Target, a PadR N-terminal domain-containing transcription regulator from Atribacterota (possibly one domain of the protein): MTNTVQNFPSGRPGVQRILEPILLLFLTEKPSYGYELLERIRNVIPGWEEPDVGALYRFLRRLEKEQLLISNWSVEKIGPARRVYHITECGKKYLQLWMERLEKNRQLIDSILDHYKKIDISKTPKN

Starting design, a 63-residue minibinder: SDDEILREKEAHYNYLEDEAERMERSGDASPEELRRIEREVEAALREMERFVQEVKERRREQQ

The predicted pose of the binder on its target:
Amino acid sequence: MTNTVQNFPSGRPGVQRILEPILLLFLTEKPSYGYELLERIRNVIPGWEEPDVGALYRFLRRLEKEQLLISNWSVEKIGPARRVYHITECGKKYLQLWMERLEKNRQLIDSILDHYKKIDISKTPKN
Amino acid sequence: SDDEILREKEAHYNYLEDEAERMERSGDASPEELRRIEREVEAALREMERFVQEVKERRREQQ
Repeated sequence: MTNTVQNFPSGRPGVQRILEPILLLFLTEKPSYGYELLERIRNVIPGWEEPDVGALYRFLRRLEKEQLLISNWSVEKIGPARRVYHITECGKKYLQLWMERLEKNRQLIDSILDHYKKIDISKTPKN
Repeated sequence: SDDEILREKEAHYNYLEDEAERMERSGDASPEELRRIEREVEAALREMERFVQEVKERRREQQ
């Protein structure tokens, strides 16, 4: 019954589900505020339509409620304070599980593509 | 500037979200108060989204 990672992905890959490991990955590189993360996502996947702003902030809040992130208000000399997110140790473990799953998926994809490259489709039986 | 405006909208959302979380944790808020703050949070998110789309469209037209 006990599961070491209660928030492990359910296995439904989609653009919005991959957003979670992307956010955790960027926060591992450095703490960031919400809109900065949106800009960083755009730069990693050029041409990908930006995620819904509401979805981004809902993911951040959910990850924080699950203790994968924490946040603090920054002290700013000019302008409103910003909420800066930091990955937790639990967040790093969760990210590692995601990366292991992505690696397994990458290996499967590589196997399929490698097999395809060995087939000479021009010589396969016709109709 | 677009960055200054977005920063203000983000701060507004974050303060509303903190207020909503505090009200839920306390258990003292009425259902009406919880619905009101939830509507305000959603409105703040929609406003940020609207503004981001405006900036995106403006920059596309400049190309």

The site spanned target helices bearing Y35, V53, Y57, R58 and R61, strands bearing W73, R82 and R83, and the loop around P80. Binder helix 1 ran past the loop and strands to R61, while helix 2 lay against V53 to R58. All structures and binding outcomes here were predicted, and none was measured.

## Variant 1: Y15R

Y15R, in helix 1, was predicted to bind far worse than the starting design. The tyrosine had packed against target W73, and the variant had no reliable pose. A flexible, charged chain was probably a poor replacement for a ring beside tryptophan.

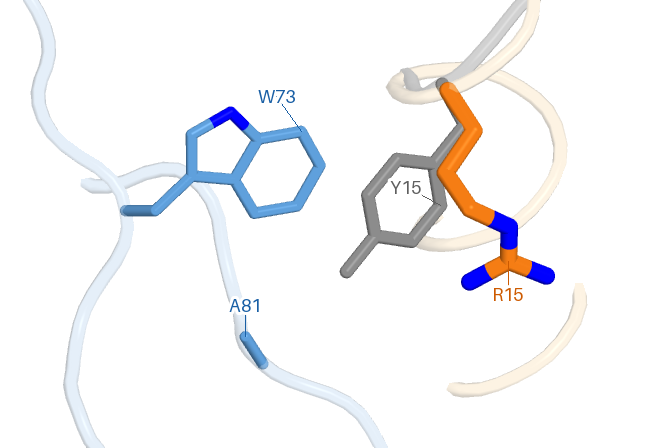
Y15R overlaid on the earlier pose near target W73 and A81, with the old side chain gray, the new one orange and target residues blue. In every panel, a dashed line is a polar contact in that particular model; the text counts only contacts that most of the models share.

## Variant 2: N14D

Predicted binding was also far worse with N14D in helix 1. N14 had rested against target W73 and R83, hydrogen bonding to R83, including through the backbone. The variant could not be placed confidently. Aspartate matches asparagine in size but lacks its hydrogen-bond donor, which may have mattered more than gaining a charge opposite to arginine's.

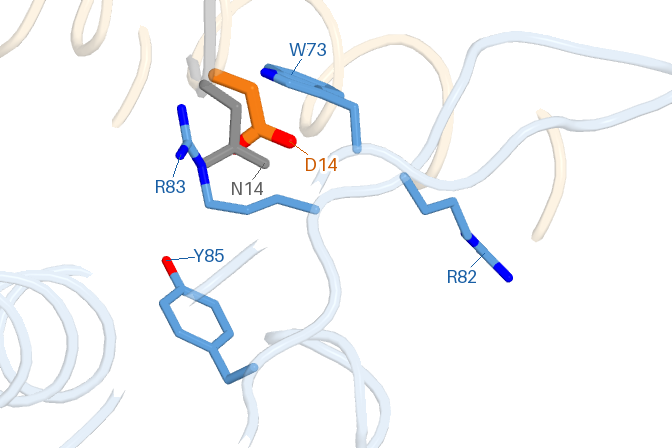
N14D overlaid on the earlier pose, with target W73, R82, R83 and Y85.

## Variant 3: M48F

M48F, in helix 2, was predicted to bind better and became the running best. Phenylalanine kept methionine's contacts with target V53 and Y57 and also reached Y35. Its broad, rigid ring plausibly covered this hydrophobic patch more fully.

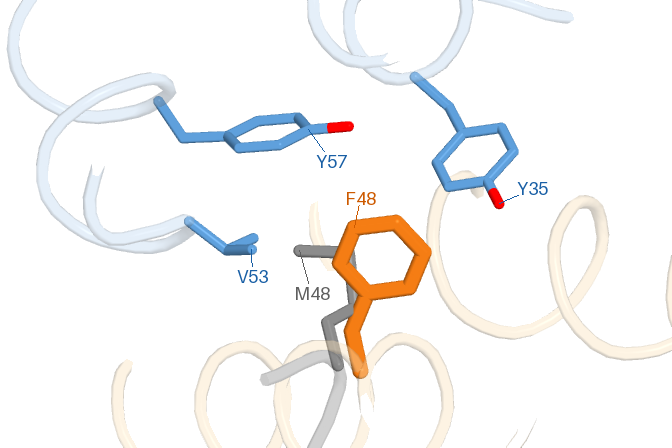
M48F with target Y35, V53 and Y57.

## Variant 4: L6K

With L6K in helix 1, the design was predicted to bind far worse than the running best. Leucine had lain against target Y35, and no dependable pose emerged with lysine. The ring may have needed a compact, nonpolar partner.

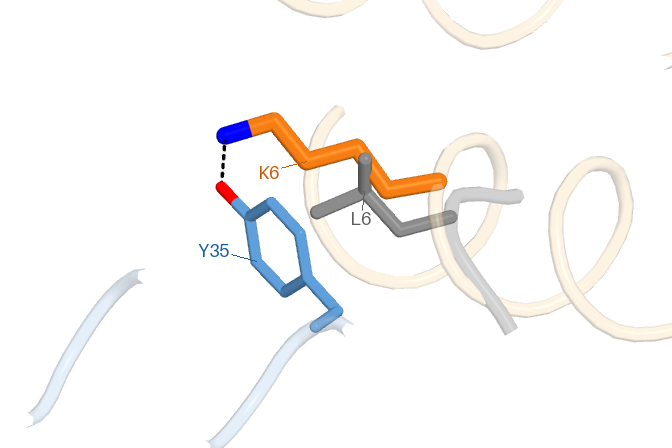
L6K beside target Y35.

## Variant 5: F48S

F48S made predicted binding far worse. The phenylalanine had covered target Y35, V53 and Y57, whereas the serine variant's placement was uncertain. A small polar group presumably left bare a patch that methionine and phenylalanine could both fill.

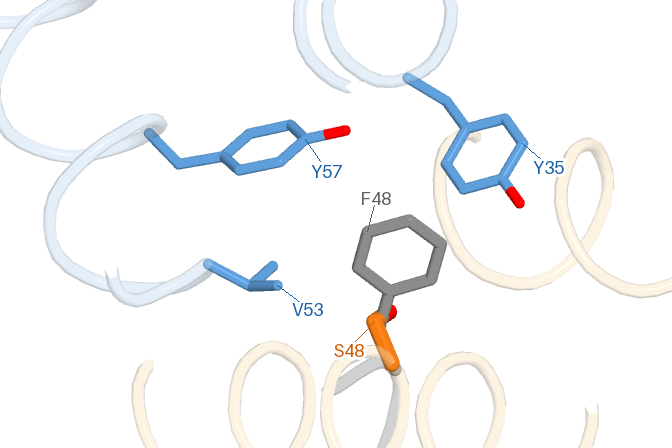
F48S overlaid on the earlier pose, with target Y35, V53 and Y57.

## Variant 6: E49A

Better binding was predicted for E49A in helix 2, and it was carried forward. The glutamate had touched target V53 and hydrogen bonded to the G54 backbone, but sat close to the negative D52. Alanine kept only the V53 contact. Relief from repulsion apparently outweighed the lost bond.

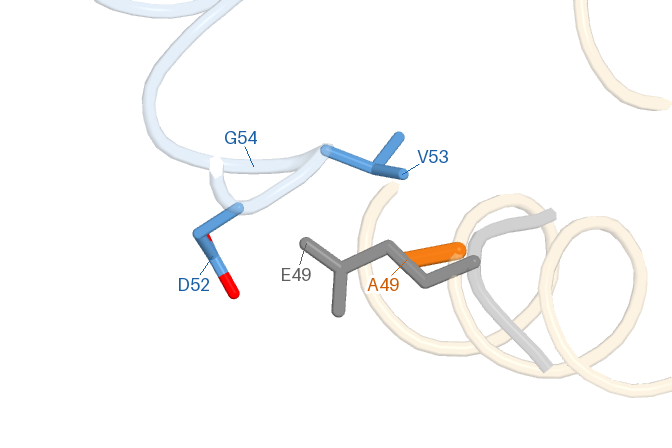
E49A with target D52, V53 and G54.

## Variant 7: Y13K

The helix 1 substitution Y13K was predicted to bind far worse. Binder Y13 had packed against target Y57, and the variant yielded no trustworthy pose. Losing the contact between aromatic rings was a likely cause.

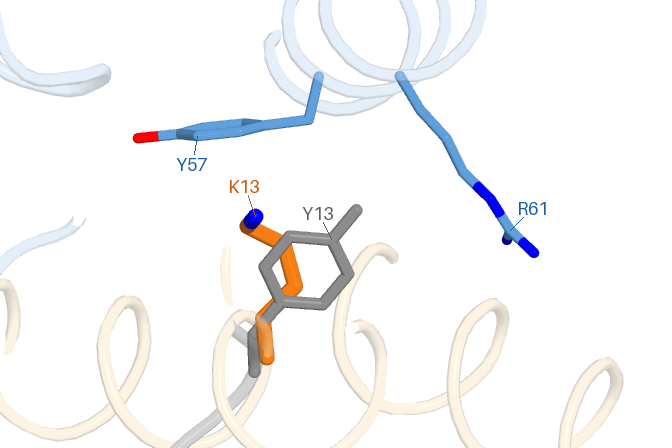
Y13K with target Y57 and R61.

## Variant 8: K56D

K56D, in helix 2, left predicted binding about the same and was not kept. Lysine's salt bridge to target E50 gave way to one between aspartate and target R42, with E50 now a like-charged neighbour. With both charges nearby, the target seemed to accept either sign.

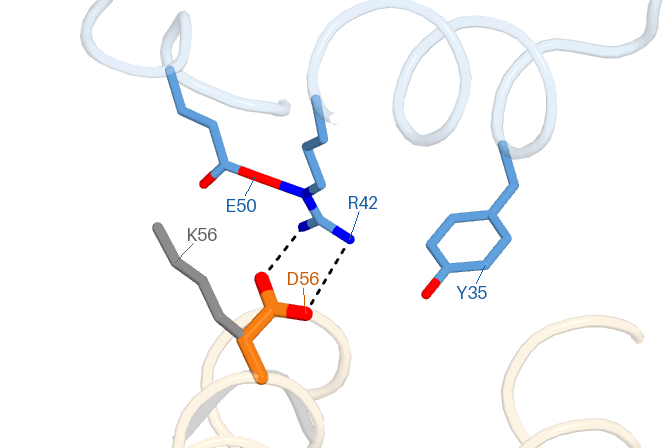
K56D with target Y35, R42 and E50.

## Variant 9: L6Y

For L6Y, the prediction was far worse binding. Tyrosine still packed against target Y35 and even added a hydrogen bond to it, so the contacts did not explain the loss. Together with L6K, this suggested a preference for leucine's size and nonpolar shape.

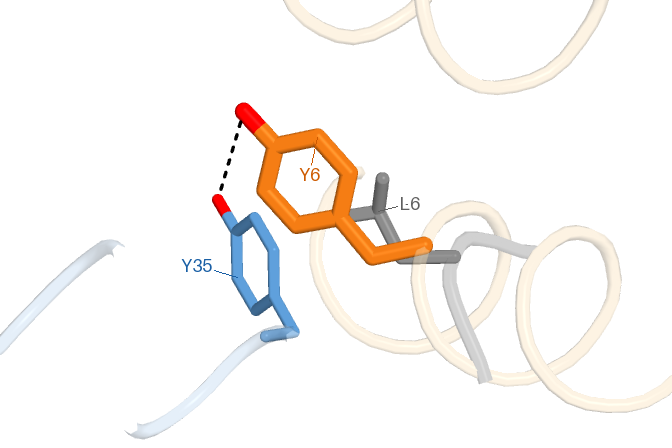
L6Y beside target Y35.

## Variant 10: R7A

Predicted binding hardly changed with R7A in helix 1, and arginine stayed. It had hydrogen bonded to the target's P80 backbone and touched P80 and R82, close to the positive charge of R82. Alanine touched only P80. Lost contacts and reduced repulsion may have cancelled out.

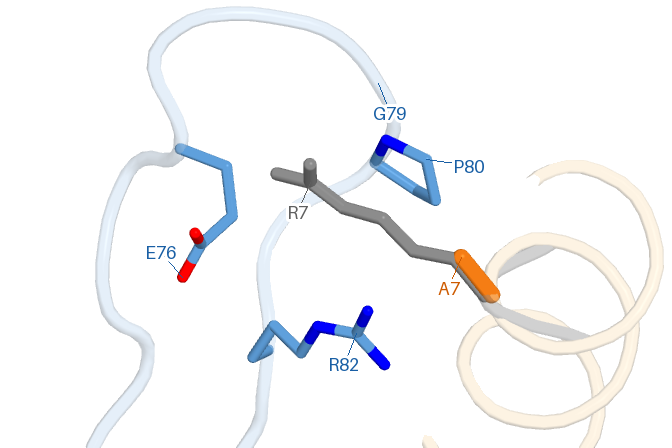
R7A with target E76, G79, P80 and R82.

## Variant 11: K56W

K56W was predicted to bind better and became the running best. In place of lysine's salt bridge to target E50, tryptophan packed against target L38, R42, E50, P51 and V53 and hydrogen bonded to Y35 and E39. Binder R60 took over the pairing with E50, although it also came near the positive target R42. The large ring, with its polar NH, appeared to suit this mixed surface.

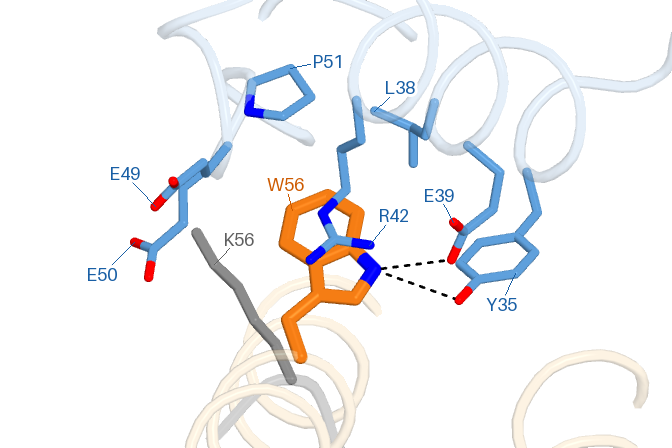
K56W with target Y35, L38, E39, R42, E49, E50 and P51.

## Variant 12: E17V

The design carrying E17V in helix 1 was predicted to bind better, and the substitution was retained. Valine gave up glutamate's salt bridge to target R61 but still packed against that residue. New salt bridges linked binder E21 and E24 to target K65, and binder E38 to R61. The gain may have come from a nonpolar contact with the arginine's stem while other acids paired with the charges.

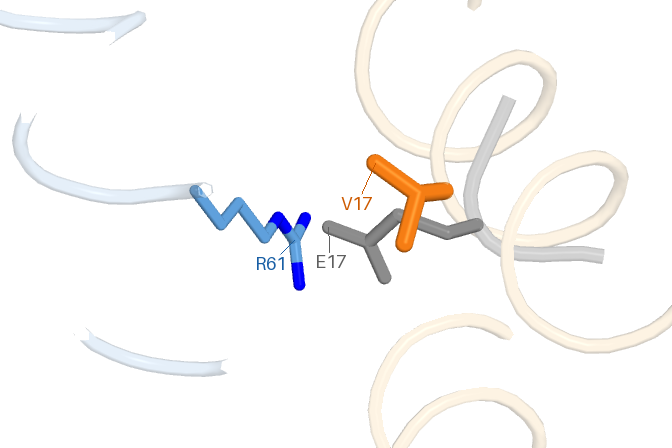
E17V beside target R61.

## Variant 13: E21K

Reversing a helix 1 charge with E21K had little effect on predicted binding, and the running best stood. Glutamate had formed salt bridges with target R61 and K65. Lysine paired with target E64 instead, while lying near the positive R83. A new partner may have offset those it lost.

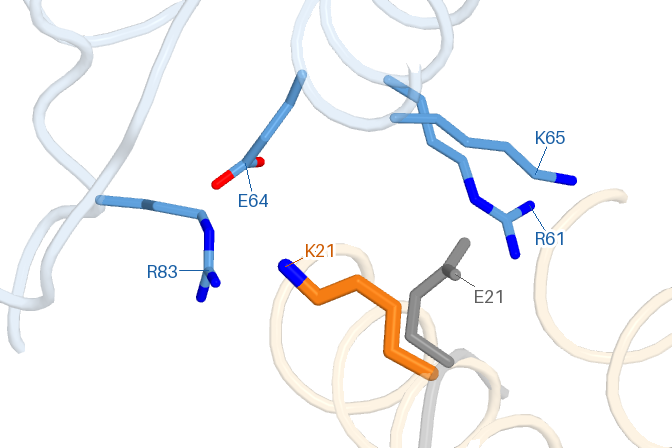
E21K with target R61, E64, K65 and R83.

## Variant 14: E42A

E42A, in helix 2, was predicted to bind about as well as the running best and was not adopted. The salt bridge to target R58 disappeared, as did binder L45's contact with R58, and alanine made no lasting contact. That bridge seemed to contribute little.

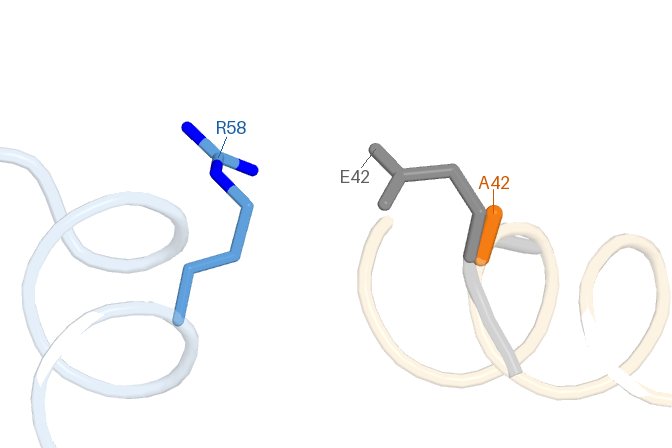
E42A near target R58.

## Variant 15: W56Q

No clear change in binding was predicted for W56Q, so tryptophan remained. Glutamine only grazed target L38, E39, R42 and E50, without tryptophan's hydrogen bonds or extensive packing. The contacts did not explain this tolerance. Tryptophan had improved on lysine, but was apparently not essential in this design.

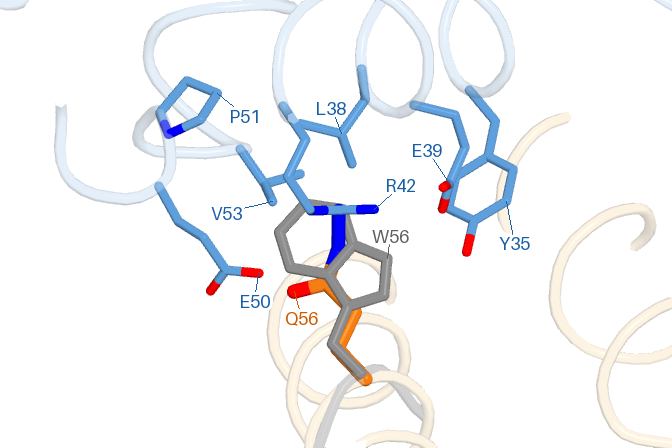
W56Q with target Y35, L38, E39, R42, E50, P51 and V53.

## Variant 16: A20W

A20W, in helix 1, was predicted to bind worse. Tryptophan packed against target R61, which alanine had only brushed, and binder R7 and E10 gained contacts. However, the salt bridges from binder E21 and E24 to target K65, and from binder E38 to R61, were lost. The bulky ring may have disturbed this charged group as a whole.

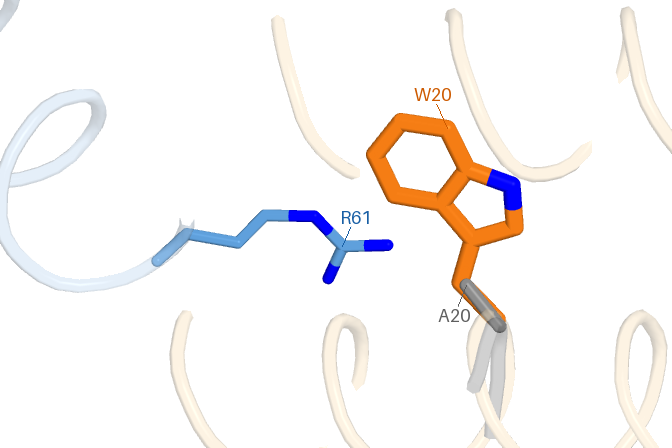
A20W beside target R61.

## Variant 17: R7A

Made on the current running best, R7A again left predicted binding essentially unchanged and was not kept. Here arginine had hydrogen bonded to the target backbone at I78 and P80 and touched G79, P80 and the like-charged R82. Alanine retained only P80, further suggesting that the long side chain offered little net benefit.

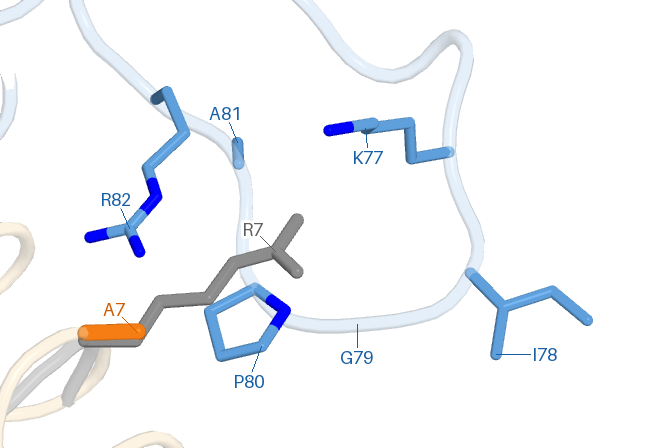
R7A with target K77, I78, G79, P80, A81 and R82.

## Variant 18: Y13F

Y13F gave about the same predicted binding and was not carried forward. Phenylalanine preserved the packing against target Y57. Elsewhere, binder N14 and D18 lost hydrogen bonds to target R83 and W73 respectively, and binder E21 switched from R61 to R83. Set beside Y13K, this indicated that the ring mattered and its hydroxyl did not.

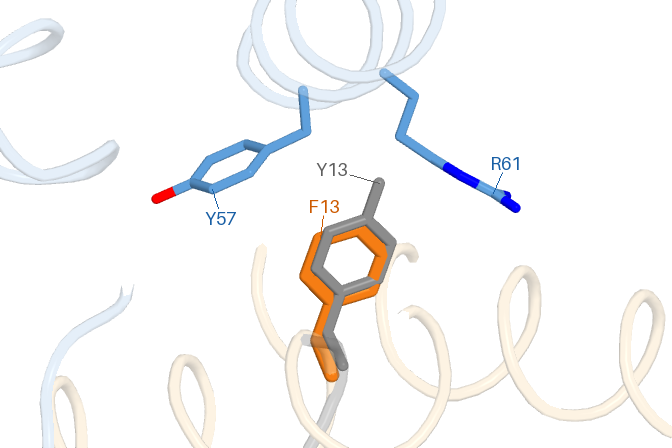
Y13F with target Y57 and R61.

## Final design and target preferences

The best design overall was variant 12, combining E17V, M48F, E49A and K56W. It was predicted to bind far better than the starting design, with a confidently modelled interface.

Final sequence: SDDEILREKEAHYNYLVDEAERMERSGDASPEELRRIEREVEAALREFARFVQEVWERRREQQ

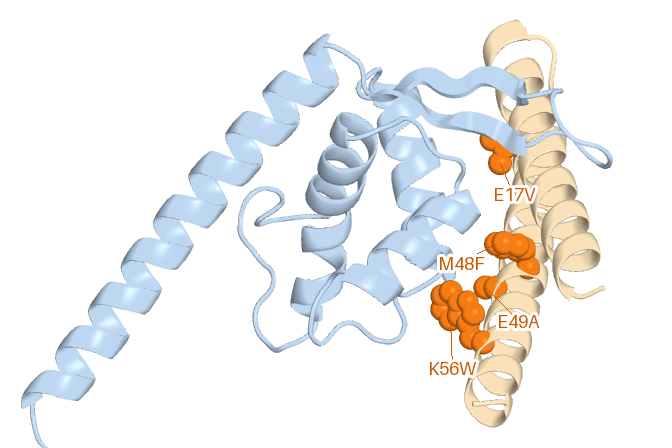
The final complex, with the target pale blue, the binder pale orange and side chains that differ from the start as orange spheres.

The predictions favored an interface carried by binder positions 6, 13, 14, 15 and 48. These called for leucine at 6 against target Y35, an aromatic ring at 13 against Y57, asparagine at 14 beside R83, tyrosine at 15 near W73, and a large hydrophobic residue at 48 over V53 and Y57, with phenylalanine the best tried. They also favored valine at 17 against target R61 and alanine at 49 near target D52. At 56, tryptophan was preferred to lysine, although glutamine later served about as well. Binder positions 7, 21 and 42 tolerated the loss of their hydrogen bonds or salt bridges.

The predictions argued against the charged replacements tried at 6, 13, 14 and 15, tyrosine at 6, a small polar residue at 48, an acid at 49 and a bulky ring at 20. Added contacts alone did not ensure better predicted binding.